The target is a bacterial peptidase.

Target sequence: MKIGDIVSRKKYHQDIIFEVIDIQENICYLRGIEYRLIADSEIDDLELVQEKRVIEDVHLPQEKCLKGSVLHLDGDPSYLKMCMKKYQEYGIRAYGYYFKEEEFASKITNLLKKHNPHLLVITGHDALKKNGHKRNSQDYLHSLDFVEAIKKAREYQPDKDALVIFAGACQSYYELLVASGANFASSPSRKNIHALDPVIITTQIASTNIKEYVDLEKVIEKTSFKQLGVGGIDTRGVARNLYPR

Starting nanobody, numbered sequentially along the chain: QVQLQESGGGLVQAGGSLRLSCAASGRIDDSGAVGWFRQAPGKEREFVAAVNWVDDSTYYADSVKGRFTISRDNAKNTVFLQMNSLKPEDTAVYYCAGSRLFQVSYPPEDYDYWGKGTQVTVSS

Co-folded model of the target and the binder:
Amino acid sequence: MKIGDIVSRKKYHQDIIFEVIDIQENICYLRGIEYRLIADSEIDDLELVQEKRVIEDVHLPQEKCLKGSVLHLDGDPSYLKMCMKKYQEYGIRAYGYYFKEEEFASKITNLLKKHNPHLLVITGHDALKKNGHKRNSQDYLHSLDFVEAIKKAREYQPDKDALVIFAGACQSYYELLVASGANFASSPSRKNIHALDPVIITTQIASTNIKEYVDLEKVIEKTSFKQLGVGGIDTRGVARNLYPR
Amino acid sequence: QVQLQESGGGLVQAGGSLRLSCAASGRIDDSGAVGWFRQAPGKEREFVAAVNWVDDSTYYADSVKGRFTISRDNAKNTVFLQMNSLKPEDTAVYYCAGSRLFQVSYPPEDYDYWGKGTQVTVSS
């Protein structure tokens, strides 16, 4: 038995897990791992706790910030699965929904109320129609569906710092999406975007402290077509430092 | 629209086993999670087990852990619930359910597609 051992007391039927903080003669002084309890015990009444699930359950989080959460609406379930795997790998809490793009506007307010996210992704499929003009909103397959969803989201939360929106897909009407209330959108040059480009953008914002502006050039450089595929406006981060550090 | 149909229910003695199947008439993988719920007479519908389509992880209610196993066969568009060591308290109508949410959820309100249910009766 030594200082730092993880123990439980036999007399109390191993009810609480302690750390040994001092040993004087045959008496160990104990501090509760999960409870704010200081105790003492004879060494003979202590049992070492090894490979116990409680130890794994009391591992202190190593995170130094609380990252923003994401609500992700996607018109393609395969891309959504890819995105959800990446959010999980990055430790981002994300709620992903598959709907057809034309359904987004009718669903989004209730989902925002349900999840109260820091970030919203509105994506799926889009394209400029054959012989279409890039400044005619009717010439896009789904840009207007994204616009209507953005407008509904901004009716719910007009503050662009309180709700950060990424909107768009391949070849989307970038200028209209930003004008409608998105912080980030595809595609300034009507490029295709990778299925994961929205995740790259949103995970960087979710991990940027609320006291700072997101470094737009740095974030955009990580996407498949960089400034040709994704653009945005000055946007604050949404993460909060956990104190003490 | 996804249509779900359960099968495999019936009468079994305590300690016995049953295997429930949930067949989908549409693309079941348009759901992010598929699960099993049950409803005993006079009680609310409760979560039993679910599988997450994103990472194939499985989740179980505490009352069934170690006894029930959820699995799927993507080739047959089917989800299974293997129920072993059945107890009288497992008696219920069992429902297959799917959600548009791409994560497992425990409340039945988060599920959008429901089967008609299959009766499981465990006699003592």
């Amino acid at each position: 038995m030594k200082i730092g051992d993880i123990v439980s007391r036999k007399k109390y039927h191993q009810d609480i897990i302690f750390e040994v903080i001092d040993i004087q003669e045959n008496i160990c002084y104990l501090r509760g791992i999960e409870y704010r309890l200081i105790a003492d015990s004879e060494i003979d009444d202590l049992e070492l706790v090894q490979e116990k699930r409680v130890i794994e359950d009391v591992h202190l989080p190593q995170e130094k910030c609380l990252k923003g959460s994401v609500l992700h609406l996607d018109g393609d379930p395969s891309y959504l699965k890819m995105c959800m795997k990446k959010y999980q790998e990055y430790g981002i809490r994300a709620y992903g929904y598959y709907f057809k793009e034309e359904e987004f506007a009718s669903k989004i307010t209730n989902l925002l109320k349900k999840h109260n996210p820091h970030l919203l992704v509105i994506t799926g499929h889009d394209a400029l129609k054959k012989n279409g003009h890039k400044r005619n909103s009717q010439d896009y397959l789904h840009s207007l569906d994204f616009v209507e969803a953005i407008k509904k989201a901004r009716e719910y939360q007009p503050d662009k710092d309180a709700l950060v929106i990424f909107a768009g897909a391949c070849q989307s009407y970038y200028e209209l999406l930003v004008a409608s209330g998105a912080n980030f959108a595809s595609s300034p040059s009507r490029k295709n975007i990778h299925a994961l480009d929205p995740v790259i953008i949103t995970t960087q914002i979710a991990s940027t402290n609320i006291k700072e502006y997101v470094d737009l050039e740095k974030v955009i450089e990580k996407t498949s077509f960089k400034q040709l595929g994704v653009g945005g406006i000055d946007t604050r981060g949404v993460a909060r430092n956990l104190y003490p550090r | 629209q996804v249509q779900l149909q359960e099968s495999g229910g019936g009468l079994v003695q305590a300690g016995g086993s049953l295997r429930l199947s949930c067949a989908a008439s549409g693309r079941i993988d348009d759901s992010g999670a598929v699960g099993w719920f049950r409803q005993a007479p006079g009680k609310e519908r409760e979560f039993v087990a679910a599988v997450n389509w994103v990472d194939d992880s499985t989740y179980y209610a505490d009352s069934v852990k170690g006894r029930f196993t959820i699995s799927r066969d993507n080739a047959k568009n089917t989800v299974f619930l293997q129920m072993n060591s059945l107890k009288p308290e497992d008696t219920a109508v069992y429902y297959c359910a799917g959600s548009r949410l791409f994560q497992v959820s425990y409340p039945p309100e988060d599920y959008d597609y429901w089967g008609k249910g299959t009766q499981v009766t465990v006699s003592s």

All structures and binding effects here were computed rather than measured, so however plausible they look, they remain predictions.

The first trial changed the nanobody's aspartate 29 to glutamate and phenylalanine 102 to leucine. Asp29, in CDR1, only grazed the target's Pro77. Phe102, in CDR3, sat against the target's Pro77, Leu80, Lys81 and Tyr98, and made a backbone hydrogen bond with Gly96. Predicted binding placed the pair far below the baseline, which was the starting design. The variant had no reliable pose. Leucine may have filled the space between helix and strand less well than a flat ring, though either edit could have been responsible.

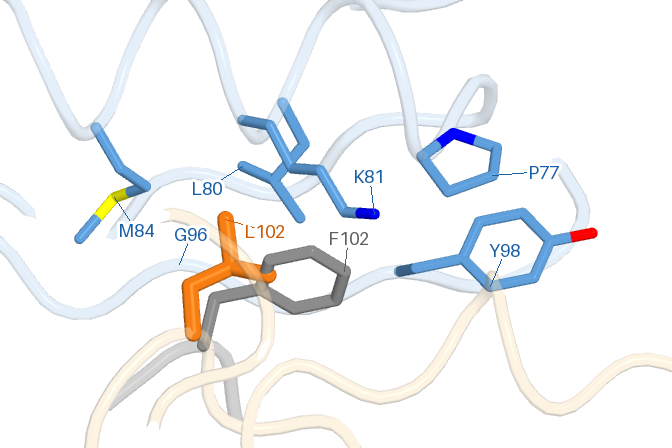
Phenylalanine 102 to leucine near the target's Pro77, Leu80, Lys81 and Tyr98, with the old side chain gray, the new one orange and target residues blue. These views use one predicted model apiece and draw its polar contacts as dashes; only those that persist from model to model count as bonds in the text.

The second trial combined leucine 101 to alanine with phenylalanine 102 to leucine. Leu101 lay beside Phe102 in CDR3 and rested on Tyr95 and Tyr97, on a target strand. It seemed from the modelling that these edits left affinity much lower. No dependable pose emerged. Shrinking both neighbors probably took away too much nonpolar surface.

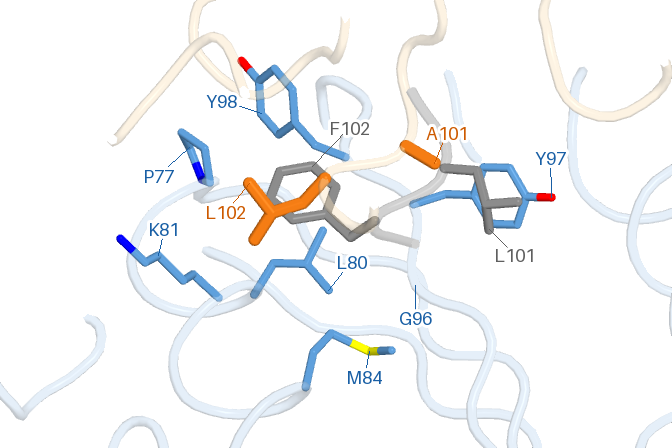
Leucine 101 to alanine and phenylalanine 102 to leucine, with the target's Pro77, Leu80, Tyr97 and Tyr98.

The third trial changed only leucine 101 to serine, at the position facing the target's Tyr95 and Tyr97. In silico, this edit lowered affinity sharply, and the binder's placement became uncertain. Serine is small and polar, so it likely could not cover the aromatic rings as leucine had.

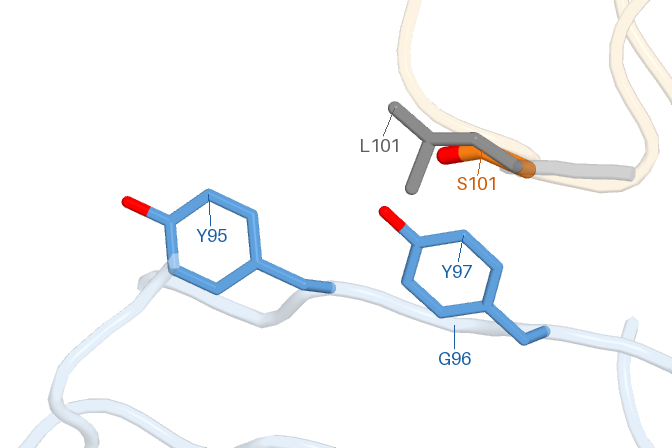
Leucine 101 to serine beside the target's Tyr95, Gly96 and Tyr97.

The fourth trial paired arginine 100 to lysine with leucine 101 to asparagine. Next to Leu101 and its tyrosine contacts, Arg100 hydrogen-bonded to the backbone of the target's Tyr98, leaned on Phe99 and formed a salt bridge with Glu103. In predicted binding, the advantage went to the baseline by a wide margin. The complex could not be modelled with confidence. Lysine kept the positive charge, so the polar residue at 101 was a natural suspect, but this trial could not separate them.

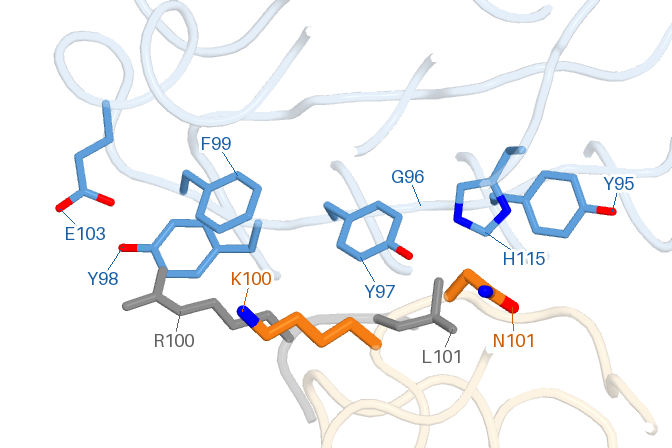
Arginine 100 to lysine and leucine 101 to asparagine, with the target's Tyr95, Tyr97, Tyr98, Phe99 and Glu103.

The fifth trial made valine 54 to isoleucine together with leucine 101 to asparagine. Val54, in CDR2, touched Met84 and Lys85 on the target helix, while Leu101 covered the strand tyrosines. The variant was expected to bind far more weakly than the baseline, and it found no convincing pose. Isoleucine adds just one carbon, and the asparagine shared with the previous trial offered the simpler explanation, although crowding at the helix remained possible.

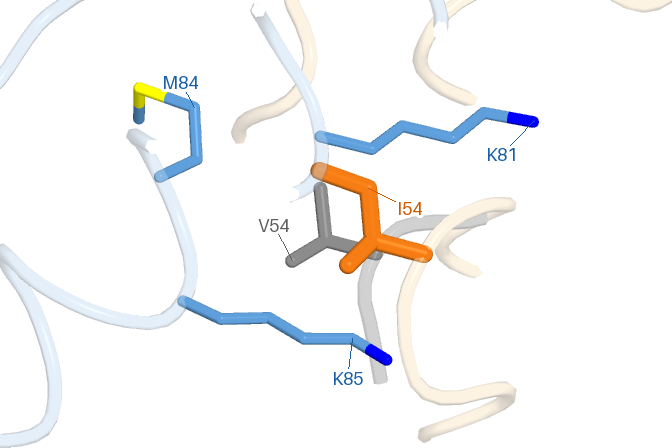
Valine 54 to isoleucine near the target's Lys81, Met84 and Lys85.

The sixth trial changed phenylalanine 102 to histidine, at the spot bordered by the target's Pro77, Leu80, Lys81 and Tyr98. Computed binding put it below the baseline, with no trustworthy pose. Histidine is also a flat ring, but a smaller and more polar one, which probably suited this largely nonpolar site less well.

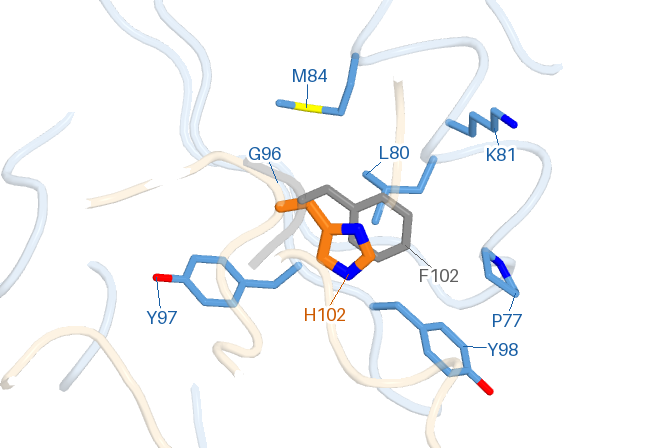
Phenylalanine 102 to histidine among the target's Pro77, Leu80, Lys81, Met84 and Tyr98.

The seventh trial made two edits in CDR1, aspartate 29 to glutamate and aspartate 30 to leucine. Both aspartates brushed the target's Pro77, and Asp30 also just reached Tyr98. The pair appeared to leave predicted affinity lower, and the pose was unresolved. Such light contacts did not explain the drop, though losing a negative charge at 30 might have mattered.

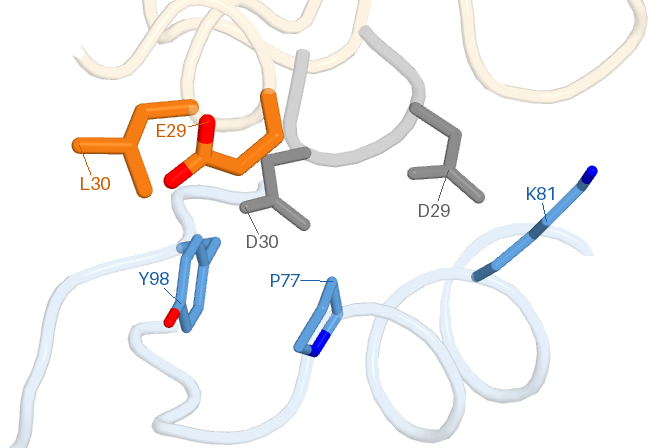
Aspartate 29 to glutamate and aspartate 30 to leucine near the target's Pro77, Lys81 and Tyr98.

The eighth trial combined aspartate 30 to isoleucine with valine 54 to glutamate. Asp30 sat at the fringe of the target's Pro77 and Tyr98, and Val54 lay on Met84 and Lys85. In silico, affinity fell steeply, and no clear binding arrangement remained. Glutamate might look attractive near a lysine, but it would also put a charge against the nonpolar Met84. Either that or the loss of the acid at 30 could have hurt.

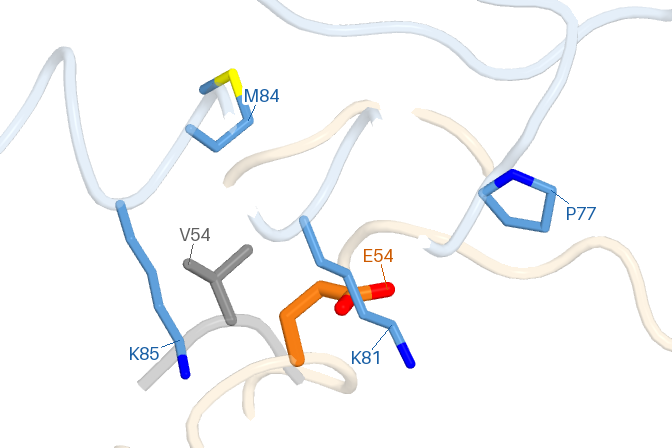
Valine 54 to glutamate with the target's Lys81, Met84 and Lys85.

The ninth trial changed arginine 100 to proline and leucine 101 to arginine. The original residues spanned the target's Tyr95, Tyr97, Tyr98 and Phe99, with Arg100 also reaching Glu103. The predicted binding comparison heavily favored the baseline. The variant could not be placed reliably. Proline may have distorted the loop where it met the strand, and arginine brought a charge to a position that had made nonpolar contacts.

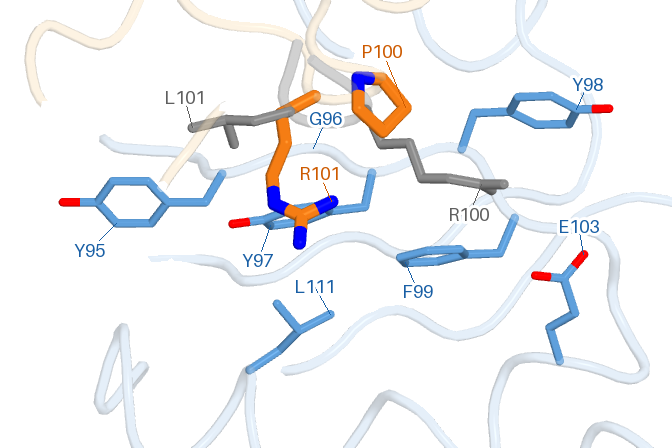
Arginine 100 to proline and leucine 101 to arginine beside the target's Tyr95, Tyr97, Tyr98, Phe99 and Glu103.

The tenth trial changed aspartate 55 to proline in CDR2, where Asp55 hydrogen-bonded to the target's Gln88. This variant was predicted to bind more weakly than the baseline, and its pose was doubtful. Proline's side chain cannot make that bond, and its rigid ring may also have reshaped the loop.

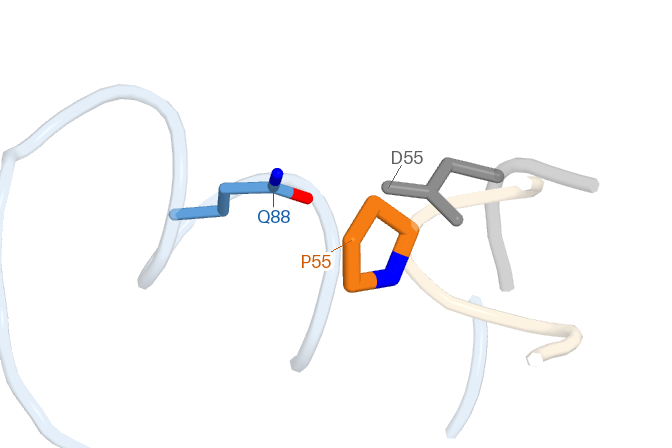
Aspartate 55 to proline next to the target's Gln88.

The eleventh trial changed aspartate 30 to glutamate. Asp30 had made only glancing contact with the target's Pro77 and Tyr98. Computed binding ranked the edit above the baseline, and it was carried forward. Glu30 now packed against Tyr98. The extra methylene probably supplied useful reach while preserving the negative charge, which the leucine and isoleucine variants had given up.

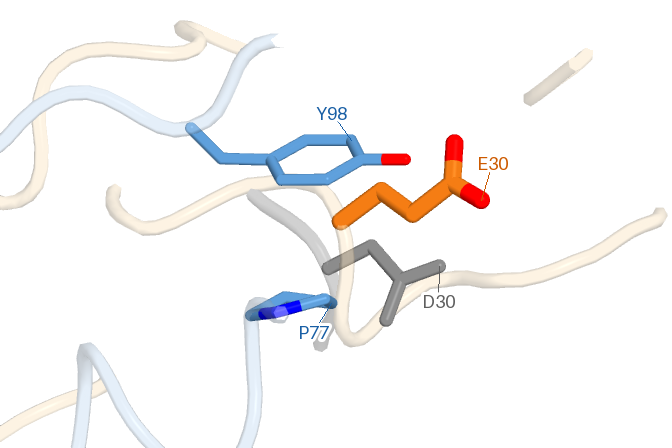
Aspartate 30 to glutamate with the target's Pro77 and Tyr98.

The twelfth trial paired tryptophan 53 to methionine with arginine 100 to asparagine. Trp53, in CDR2, hardly reached the target's Lys81. In the new baseline, Arg100 touched Phe99 and bonded to the backbone of Tyr98, partly through its own backbone. The models suggested that these edits left affinity higher, and both were kept. Met53 made a backbone hydrogen bond to Lys81, while Asn100 retained the backbone-to-backbone bond with Tyr98 and the Phe99 contact. The binder's Glu30 also gained contact with Pro77, and Val54 with Lys81. Slimmer side chains may have let the loops settle closer to the helix, though neither edit could be credited alone.

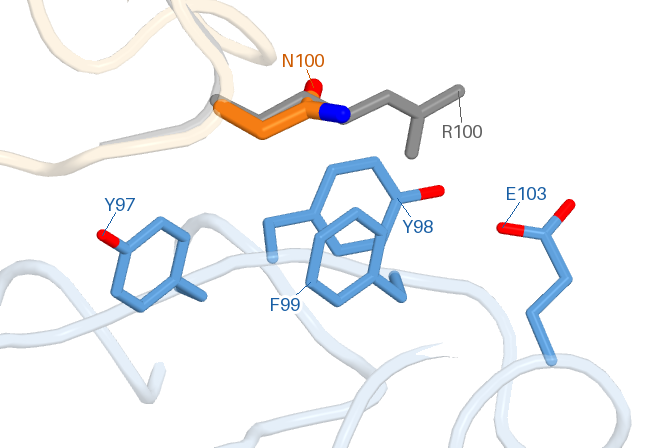
Arginine 100 to asparagine near the target's Tyr97, Tyr98, Phe99 and Glu103.

The thirteenth trial made leucine 101 to asparagine by itself, with Leu101 still lying across the target's Tyr95 and Tyr97. In silico, the edit reduced affinity. Asn101 held on to Tyr97 but lost Tyr95, and Val54 lost its contact with Lys81. Phe102 gained packing on Met84 and Gly96, and the binder's Gln103 bonded to the Gly96 backbone, but these gains apparently did not compensate. As with serine, a polar side chain of modest size seemed a poor cover for the tyrosines.

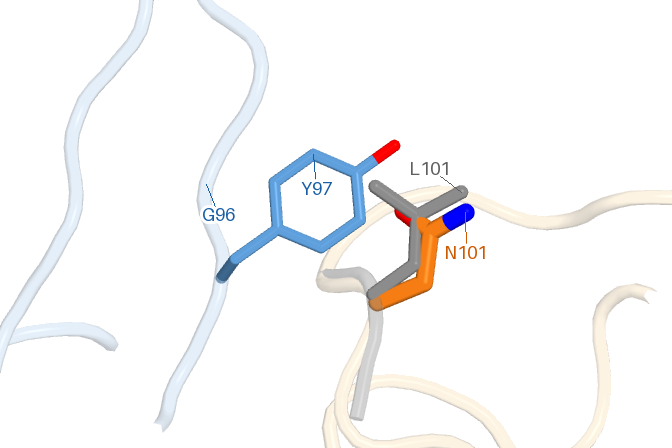
Leucine 101 to asparagine beside the target's Gly96 and Tyr97.

The fourteenth trial combined asparagine 100 to arginine with leucine 101 to asparagine. Asn100 met the target's Tyr98 and Phe99, and Leu101 its Tyr95 and Tyr97. Against this variant, the baseline held a large advantage in predicted binding. There was no longer a credible pose. Since Asn101 alone had cost less on the same baseline, restoring arginine appeared to add its own penalty, at least in this setting.

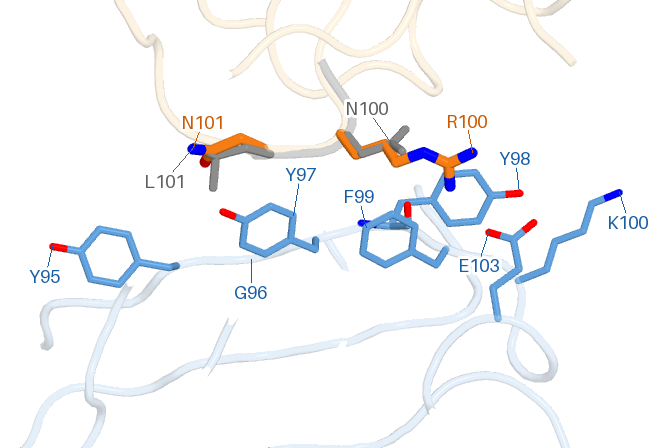
Asparagine 100 to arginine and leucine 101 to asparagine, with the target's Tyr95, Tyr97, Tyr98 and Phe99.

The fifteenth trial changed the binder's serine 31 to leucine and leucine 101 to tyrosine. Ser31, in CDR1, had no lasting contact with the target, whereas Leu101 sat on Tyr95 and Tyr97. The variant was expected to bind more strongly than the baseline, and both edits were carried forward. Tyr101 packed on the same tyrosines, and Leu31 stayed out of steady contact. Some packing disappeared elsewhere: Asn100 on the target's Phe99, Phe102 on Tyr98 and Gln103 on Tyr95. A broad aromatic ring plausibly matched the tyrosines better than leucine did, although an indirect effect of Leu31 could not be excluded.

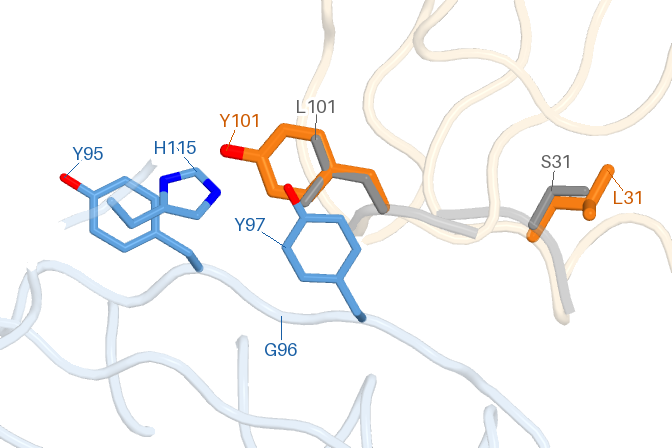
Leucine 101 to tyrosine and serine 31 to leucine, with the target's Tyr95, Tyr97 and His115.

The sixteenth trial changed aspartate 55 to arginine. Asp55 both packed against the target's Gln88 and hydrogen-bonded to it. Predicted binding placed the edit below the baseline. Arg55 still touched Gln88 but no longer made the hydrogen bond. Together with the proline result, this suggested that the short acid's bond was worth keeping.

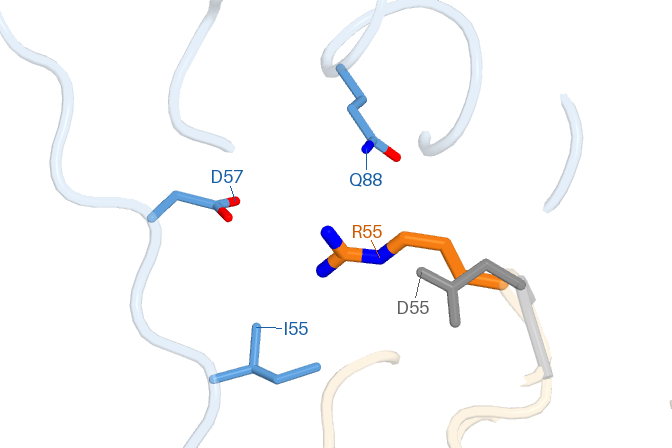
Aspartate 55 to arginine near the target's Ile55, Asp57 and Gln88.

The seventeenth trial paired arginine 27 to lysine with phenylalanine 102 to isoleucine. Arg27, in CDR1, lay close to the like charge of the target's Arg31. Phe102 nestled against Pro77, Leu80, Lys81 and Met84 and kept its backbone bond with Gly96. By the calculations, these edits seemed to leave affinity far lower, with no well-defined pose. Lysine left the charge at 27 unchanged, so losing the ring was the likelier cause, though the edits were not tested separately.

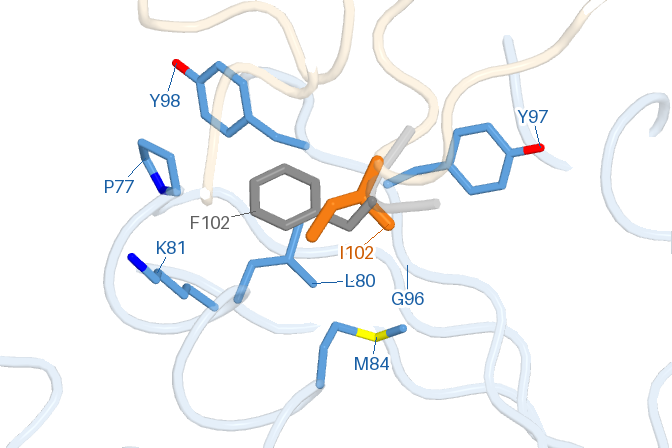
Phenylalanine 102 to isoleucine among the target's Pro77, Leu80, Lys81, Met84 and Gly96.

The best design overall came from the fifteenth trial and carried Glu30, Leu31, Met53, Asn100 and Tyr101. It was predicted to bind far better than the starting nanobody, with a confidently modelled interface.

Final sequence: QVQLQESGGGLVQAGGSLRLSCAASGRIDELGAVGWFRQAPGKEREFVAAVNMVDDSTYYADSVKGRFTISRDNAKNTVFLQMNSLKPEDTAVYYCAGSNYFQVSYPPEDYDYWGKGTQVTVSS

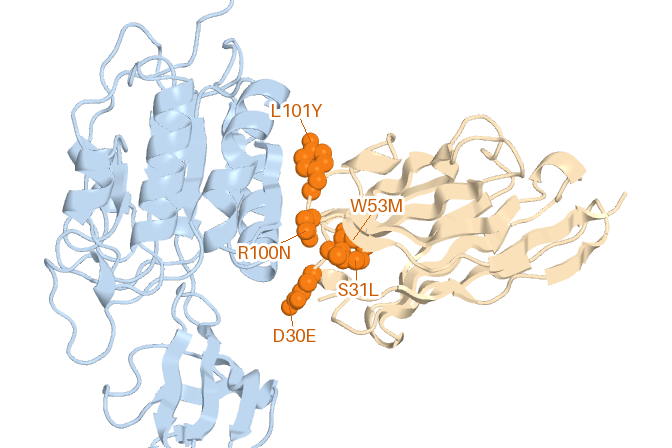
The final complex, with the target pale blue, the binder pale orange and the side chains that differ from the start as orange spheres.

For this target, the predictions favored large, ring-bearing side chains at two neighboring CDR3 positions. Phenylalanine at 102 fitted against the target's Pro77, Leu80, Lys81 and Met84, and every variant replacing it fared worse. Position 101 needed enough nonpolar surface to cover Tyr95 and Tyr97, with leucine serving and tyrosine present in the best design. Around them, the binder's Asn100, Phe102 and Gln103 hydrogen-bonded to the target backbone at Tyr98, Gly96 and Ala94, respectively.

At the edges, the models favored acids. In the final complex, Glu30 packed on Pro77 and formed a salt bridge with the target's Arg31, Asp55 bonded to Gln88, and the untested Asp110 paired with Lys114. Val54 supplied a compact nonpolar contact with Met84 and Lys85, while Asp29 and Met53 made backbone hydrogen bonds to Lys81.

The predictions argued against serine or asparagine at 101, histidine at 102, and proline or arginine at 55. Aliphatic residues at 30 or 102 also looked unfavorable, though they were only tried alongside other edits. Like charges remained close at the binder's Arg27, near the target's Arg31, and at framework Arg72, near Lys81, and whether removing them would help was left untested.